The target, a DUF1488 family protein from Bordetella: MFDETARFSPNPKGVAFAFDDRGGDPCVGWVSVDALAELMGKDLSQSEALAAYEKHFCRIHAIVERKISVSQGSRVFVEDLFGA

The starting binder, a nanobody numbered sequentially along its chain: QVQLVESGGGSVQAGGSLRLSCAASGSTDGLFALGWFRQAPGKEREGVAALILLIGFTYYADSVKGRFTVSLDNAKNTVYLQMNSLKPEDTALYYCAANTDFTYYFMNAKYYDYWGQGTQVTVSA

Co-folded model of the target and the binder:
Amino acid sequence: MFDETARFSPNPKGVAFAFDDRGGDPCVGWVSVDALAELMGKDLSQSEALAAYEKHFCRIHAIVERKISVSQGSRVFVEDLFGA
Amino acid sequence: QVQLVESGGGSVQAGGSLRLSCAASGSTDGLFALGWFRQAPGKEREGVAALILLIGFTYYADSVKGRFTVSLDNAKNTVYLQMNSLKPEDTALYYCAANTDFTYYFMNAKYYDYWGQGTQVTVSA
């Protein structure tokens, strides 16, 4: 069992988290504060970024799983919110 | 450029404890992950434990969970693996590994660029 833990990461600013991928392999993912701000429609403090990640958990993880499946890594940027 | 030196290996009876150390030097400011791997004769190298520095997260293989603990001494740039309740099947050459780039499959040895020389752990029945 992989224990997920979300934390604010500086430089670049984002939220990092741990999860098991669809094959059960332990992974780390990341979503930029800019992407979270786009989802929320406003600039975010560190605590607000963590809350935004939790609020948009399912969408962020779906993007990460999609990117892993096509070998594009596990980081979510603003442009990933608008992909097909 | 990261250099890793393991120490603390040795021989112990089943049920005993050992503490491995991995001293990191060089350009350590950019470290993303530190992992412990092991390889027994005739087996593939396997991930044992990892520390993801970005989030302070520790992960353990099921075979060692509850018995092994990873910790970090930032002042000494040294990662420890405390191994308790050792079993003969823990016998292996233990390696410390590190990576500086974002590595999302952190228990897979092929994604680690820097490796120590290994330290032998032998557990007698």

The site centred on the target's strand residues Asp25 to Trp30, together with Arg7, Ser9, Ala16 to Ala18 and Asp21, the helical Ile68, and loop residues Thr5 and Gly73 to Arg75. The nanobody met it mainly through CDR2 and CDR3. All structures and outcomes here were computed, and none was measured in the laboratory. Every change was to the binder, and the partners its residues touched belong to the target.

The first trial paired Y59L in CDR2 with F102L in CDR3. Tyr59 had rested on the target's Pro26, and Phe102 on Val28, Gly29, Trp30 and Arg75. Computed binding fell sharply, and the binder could not be placed reliably. Leucine may have covered too little of either surface.

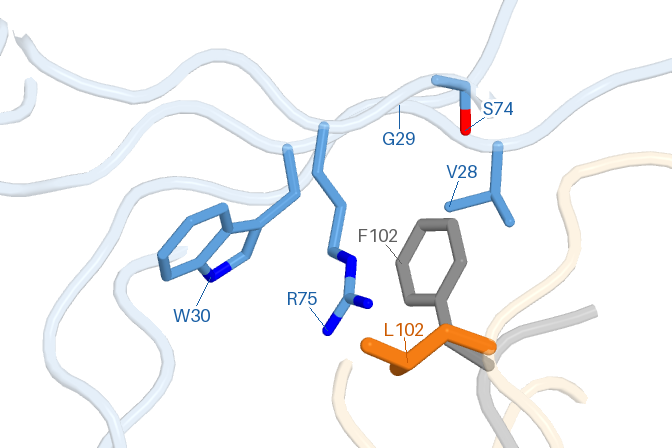
F102L, overlaid on the earlier pose near Val28, Trp30 and Arg75, with the old side chain gray, the new one orange and target residues blue. Each close-up shows one of several predicted models, with close polar atoms joined by dashes; a bond that most other predictions lack is treated as absent in the text.

Trial 2 combined F102Y with Y105F. Phe102 lay against Trp30, while Tyr105, also in CDR3, hydrogen-bonded to the target's Asp21 and touched Asp25 and Cys27. The variant ranked far worse and had no dependable pose. Both rings remained, which suggests that adding one hydroxyl or removing the other mattered.

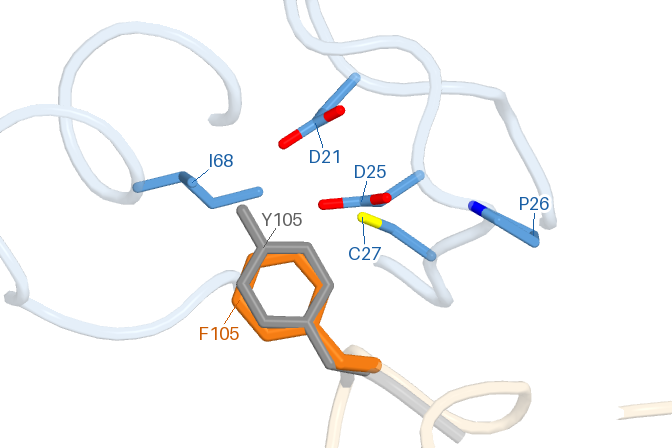
Y105F near the target's Asp21, Asp25 and Cys27.

Trial 3 introduced Y104T and A109P in CDR3. Tyr104 paired its backbone with the target's Val28 and touched Ile68, Gly73 and Ser74; Ala109 had no lasting contact. The modelled interface improved greatly, making this the best design so far. Thr104 kept the backbone bond, packed on Cys27 and Ser74, and hydrogen-bonded to Ser74, although the binder's Ile55 lost its backbone bond to Arg7. Threonine's branched shape suits strand pairing, but Pro109 may also have helped by stiffening the loop.

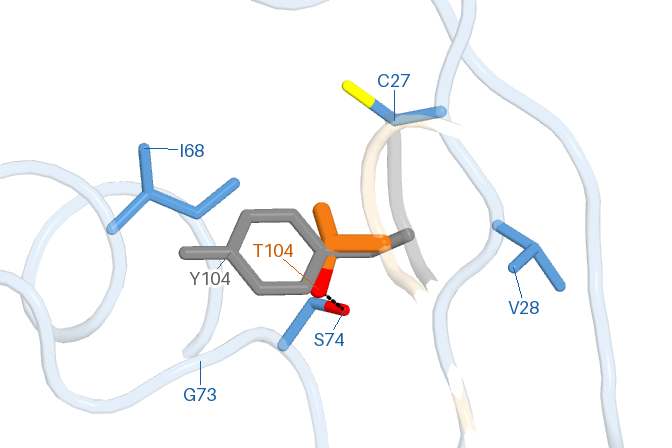
Y104T beside the target's Cys27, Val28 and Ser74.

In trial 4, F32M in CDR1 and L54N in CDR2 replaced residues touching Val28 and Ser9, respectively. Computed binding went down. Met32 found no steady partner and Asn54 only grazed Ser9 and Pro10, so lost packing was the likely cost.

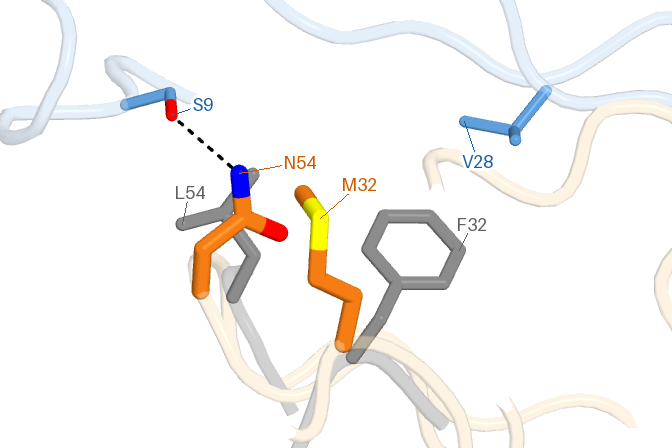
L54N and F32M with the target's Ser9 and Val28.

Trial 5 made F57V, F102I and Y105W, altering rings that met Ala18, the Trp30 patch and Asp21, respectively. The variant underperformed badly in silico, and its placement was uncertain. Shrinking two side chains while enlarging another probably spoiled the fit.

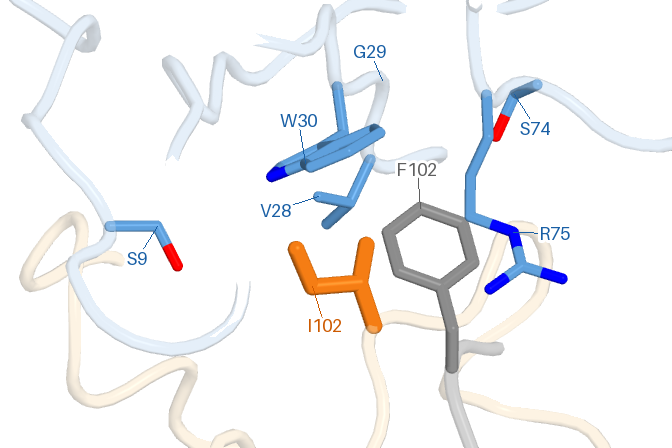
F102I near the target's Val28, Trp30 and Arg75.

Trial 6 brought F102Q and F106D to CDR3, where Phe102 covered the Trp30 patch and Phe106 covered Pro26, Cys27 and Val28. It was far inferior by the score, with no credible pose. Polar groups are costly to bury, and probably suited these largely nonpolar surfaces poorly.

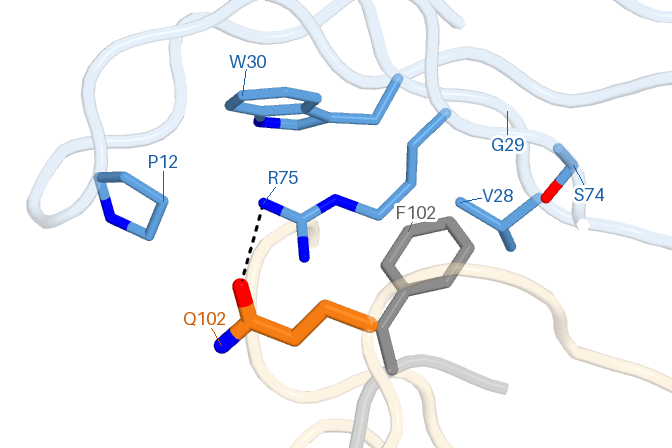
F102Q near the target's Val28, Trp30 and Arg75.

Trial 7 comprised L54I, N99S and T103I. Leu54 touched the target's Ser9; in CDR3, Asn99 had no regular partner and Thr103 brushed Val28. This design ranked better, and all three changes were carried forward. Ile54 packed on Ala16, plausibly a better hydrophobic match, while Ser99 stayed clear and Ile103 still only brushed Val28. The gain could not be assigned to one change.

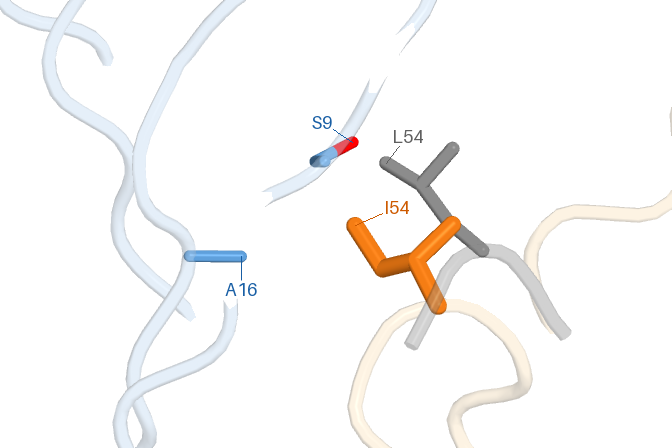
L54I with the target's Ser9 and Ala16.

Trial 8 tested F57W, F102D and I103V. Phe57 sat on Ala18, Phe102 on the Trp30 patch, and Ile103 at the fringe of Val28. Computed binding dropped steeply, leaving no trustworthy pose. A short, charged aspartate in place of the Phe102 ring was the likeliest cause.

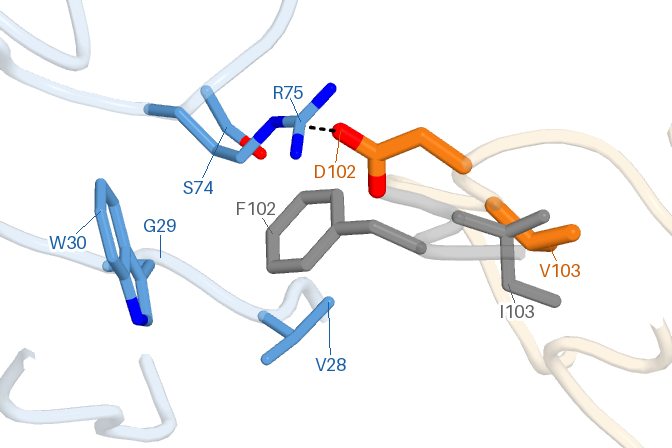
F102D and I103V near the target's Val28, Trp30 and Arg75.

Trial 9 joined L31I and L53K, at positions without steady contacts, to F106I, where the ring spanned the target's Pro26 to Val28. The ranking was essentially unchanged, and the changes were not kept. Ile106 touched Pro26 and Val28 and formed a backbone hydrogen bond with Pro26, perhaps offsetting the lost ring.

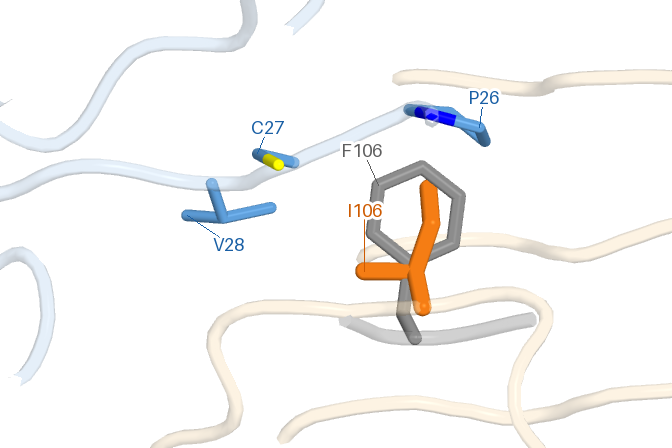
F106I beside the target's Pro26, Cys27 and Val28.

Trial 10 made F32I and T104S. Phe32 touched Val28, while Thr104 bonded to Val28 and Ser74 and packed on Cys27 and Ser74. The modelled interface deteriorated markedly. Ser104 still bonded to both partners, even reaching the Ser74 backbone, but lost the packing, and Ile32 lost Val28. Hydrogen bonds apparently could not replace close nonpolar contact.

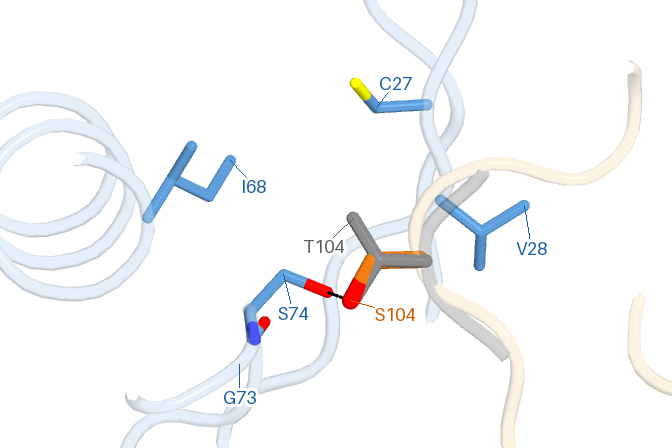
T104S among the target's Cys27, Val28 and Ser74.

Trial 11 combined G30S and D101K, both without lasting target contacts, with T104Y, which replaced the threonine lodged against Cys27 and Ser74. The variant ranked much worse. Tyr104 kept the Val28 backbone bond and touched Gly73 and Ser74, but gave up Cys27 and the Ser74 hydrogen bond; the binder's Tyr105 also stopped packing on Asp21. This supported a preference for threonine, though the other changes may have disturbed the loops.

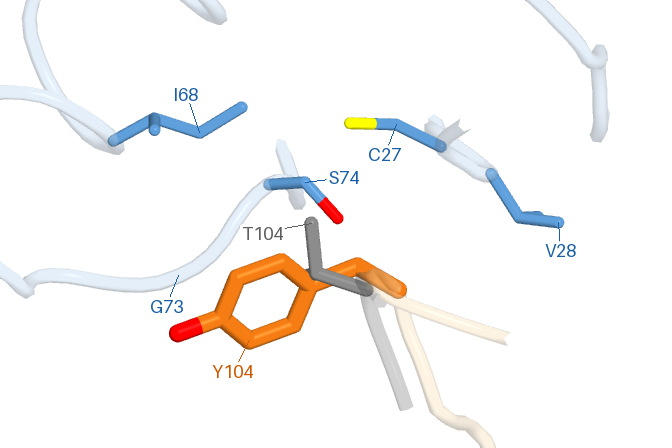
T104Y among the target's Cys27, Gly73 and Ser74.

In trial 12, I54V, F102E and Y105F altered the residues meeting Ala16, the Trp30 patch and Asp21. Computed binding went down substantially. Glu102 formed a salt bridge with Arg75 but lost the ring's packing, Phe105 stayed against Asp21 without a hydrogen bond, and Val54 merely grazed Asn11 and Pro12. The charge pair seemingly could not repay these losses.

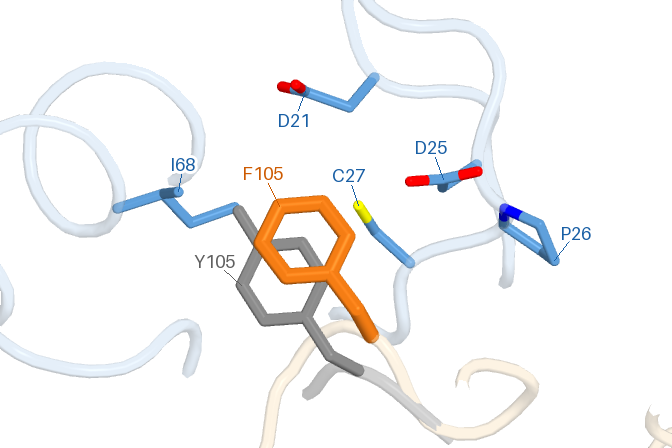
Y105F beside the target's Asp21, Asp25 and Cys27.

Trial 13 made F32N, F102L and F106L, removing three rings that all touched the target's Val28. It was much inferior by the score. Asn32 lost contact and Leu102 no longer reached Gly29, whereas Leu106 kept its partners and added a backbone bond to Pro26. The cost therefore more likely arose at position 32 or 102.

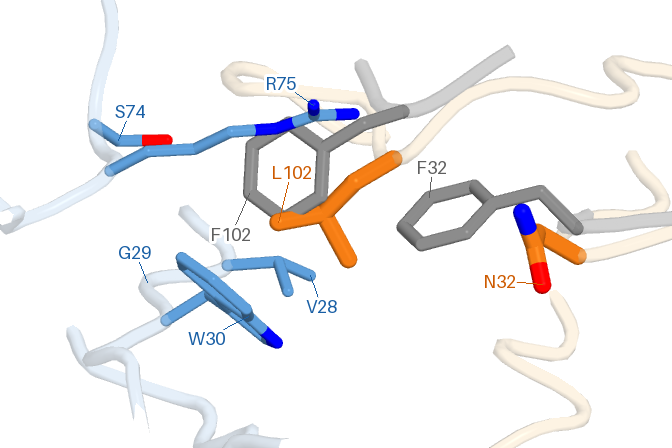
F102L and F32N near the target's Val28, Gly29 and Trp30.

Trial 14 paired F102L with T104S, trimming the residues that packed on the Trp30 patch and on Cys27 and Ser74. The variant underperformed by a wide margin in silico. Leu102 retained only Trp30, and Ser104 kept its hydrogen bonds without the packing, again suggesting that the surface needed filling.

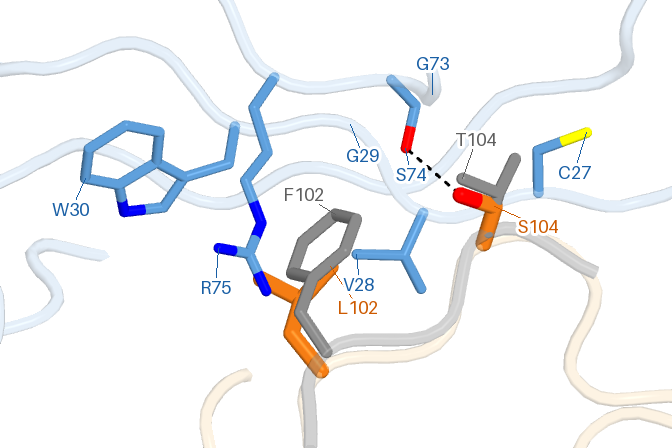
T104S and F102L near the target's Cys27, Trp30 and Ser74.

Trial 15 introduced G56D, F106I and Y111E. Only Phe106 had steady contacts, along Pro26 to Val28. Computed binding went up, and this became the best design so far. Ile106 packed on Pro26 and bonded to its backbone. Elsewhere in the binder, Ile55 gained Ala18 and Thr104 gained Ile68, while Phe32 slipped from Val28. Since F106I had appeared in an unchanged result before, the new acidic residues may have helped indirectly, though neither engaged the target.

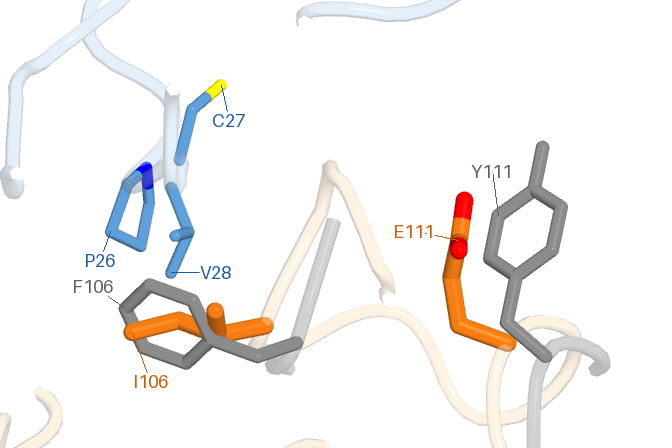
F106I and Y111E, with the target's Pro26, Cys27 and Val28.

Trial 16 tested F57L, Y59P and I106V. Phe57 touched Thr5 and Ala18, and the other two touched Pro26. The design ranked about the same and was not adopted. Leu57 held Ala18, Pro59 and Val106 held Pro26, and the backbone bond survived, so smaller nonpolar residues seemed adequate here.

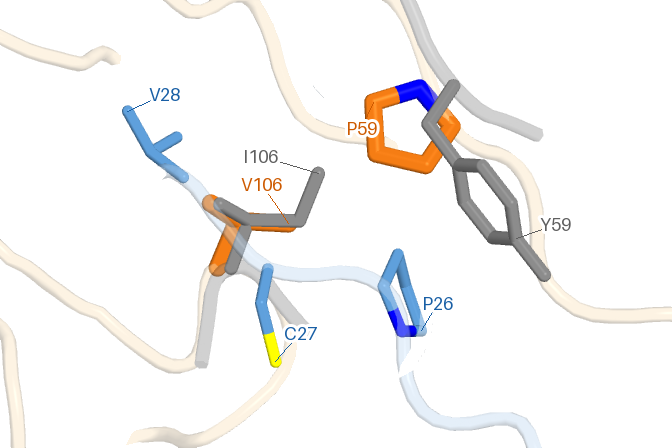
I106V and Y59P near the target's Pro26, Cys27 and Val28.

Trial 17 made I52Y, F57I and Y59Q in CDR2, at residues touching Val28, Thr5 and Ala18, and Pro26, respectively. The modelled interface deteriorated severely. Only Thr5 was lost directly, but the binder's Ile55 left Ala18 for Val28, and Thr104 lost Cys27 and Ile68. The bulkier Tyr52 may have unsettled its neighbours, though the contacts did not establish this.

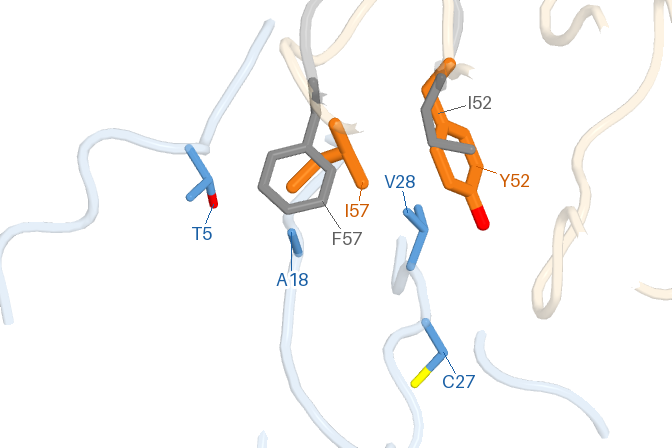
F57I and I52Y near the target's Thr5, Ala18 and Val28.

Trial 18 paired F102W, on the Trp30 patch, with M107I, on Pro26. It ranked worse. Both new residues kept the old partners, and the binder's Trp102 added a hydrogen bond to Ser74, but Thr104 lost Cys27. The contacts explained little, although the larger ring may have crowded the loop.

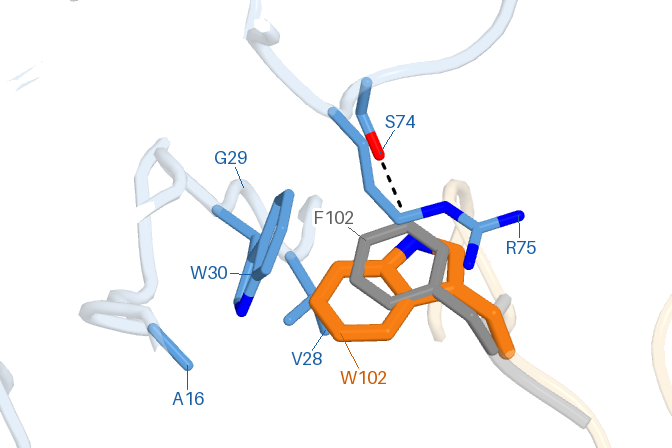
F102W beside the target's Trp30, Ser74 and Arg75.

Trial 19 introduced F32K, F57K and Y105D. Phe32 skimmed Val28, Phe57 touched Thr5 and Ala18, and Tyr105 bonded to Asp21 while packing on it, Asp25, Cys27 and Ile68. Computed binding fell heavily. The pose shifted: Lys32 bonded to the backbone of Pro10 and Asn11, Lys57 kept its partners, Asp105 lost contact, and Phe102 left Gly29 and Arg75. Repulsion between Asp105 and the target's aspartates was a plausible cause.

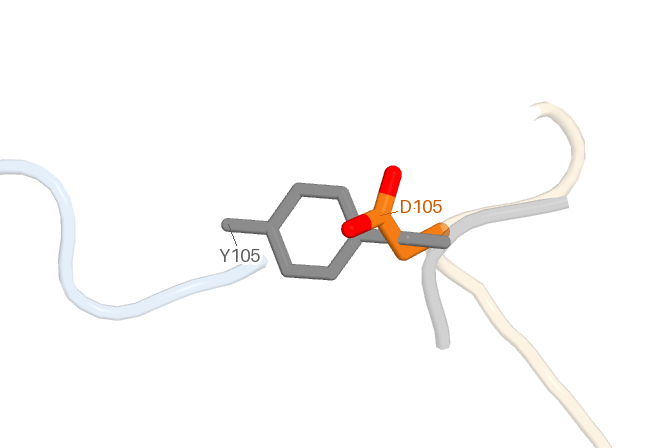
Y105D, with the earlier binder overlaid on the variant's pose and no target residue near enough to draw.

The best design overall came from trial 15. It carried L54I, G56D, N99S, T103I, Y104T, F106I, A109P and Y111E, had a confidently predicted interface, and ranked far above the start.

Its sequence: QVQLVESGGGSVQAGGSLRLSCAASGSTDGLFALGWFRQAPGKEREGVAALILIIDFTYYADSVKGRFTVSLDNAKNTVYLQMNSLKPEDTALYYCAASTDFITYIMNPKEYDYWGQGTQVTVSA

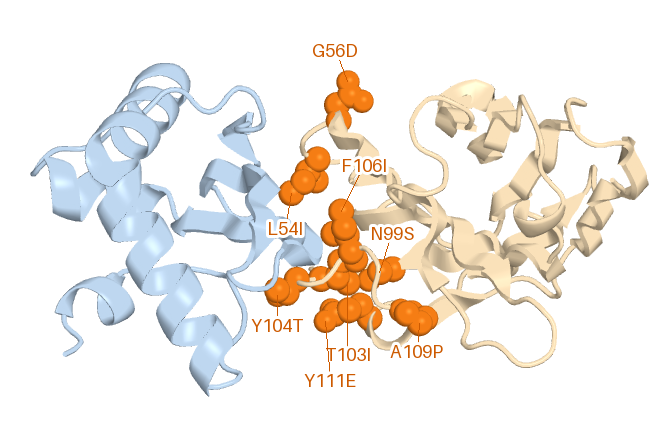
The final complex, with the target pale blue, the binder pale orange and the changed side chains as orange spheres.

The predictions favor a CDR3 that pairs its backbone with the target's Pro26 and Val28 and packs closely on either side. They favor phenylalanine at binder position 102, over Val28 to Trp30 and Arg75; threonine at 104, combining packing with a bond to Ser74; and tyrosine at 105, bonded to Asp21. Position 106 appears to accept several hydrophobic side chains, sharing Pro26 with Tyr59 and Met107. In CDR2, they favor nonpolar residues at 52, 54, 55 and 57, against Val28, Arg7 and Ala16 to Ala18.

They disfavor replacing Phe102, putting serine or tyrosine at 104, placing an acid near Asp21, and trading packing for a salt bridge or an extra hydrogen bond. Because changes always came in groups, each of these preferences remains an inference.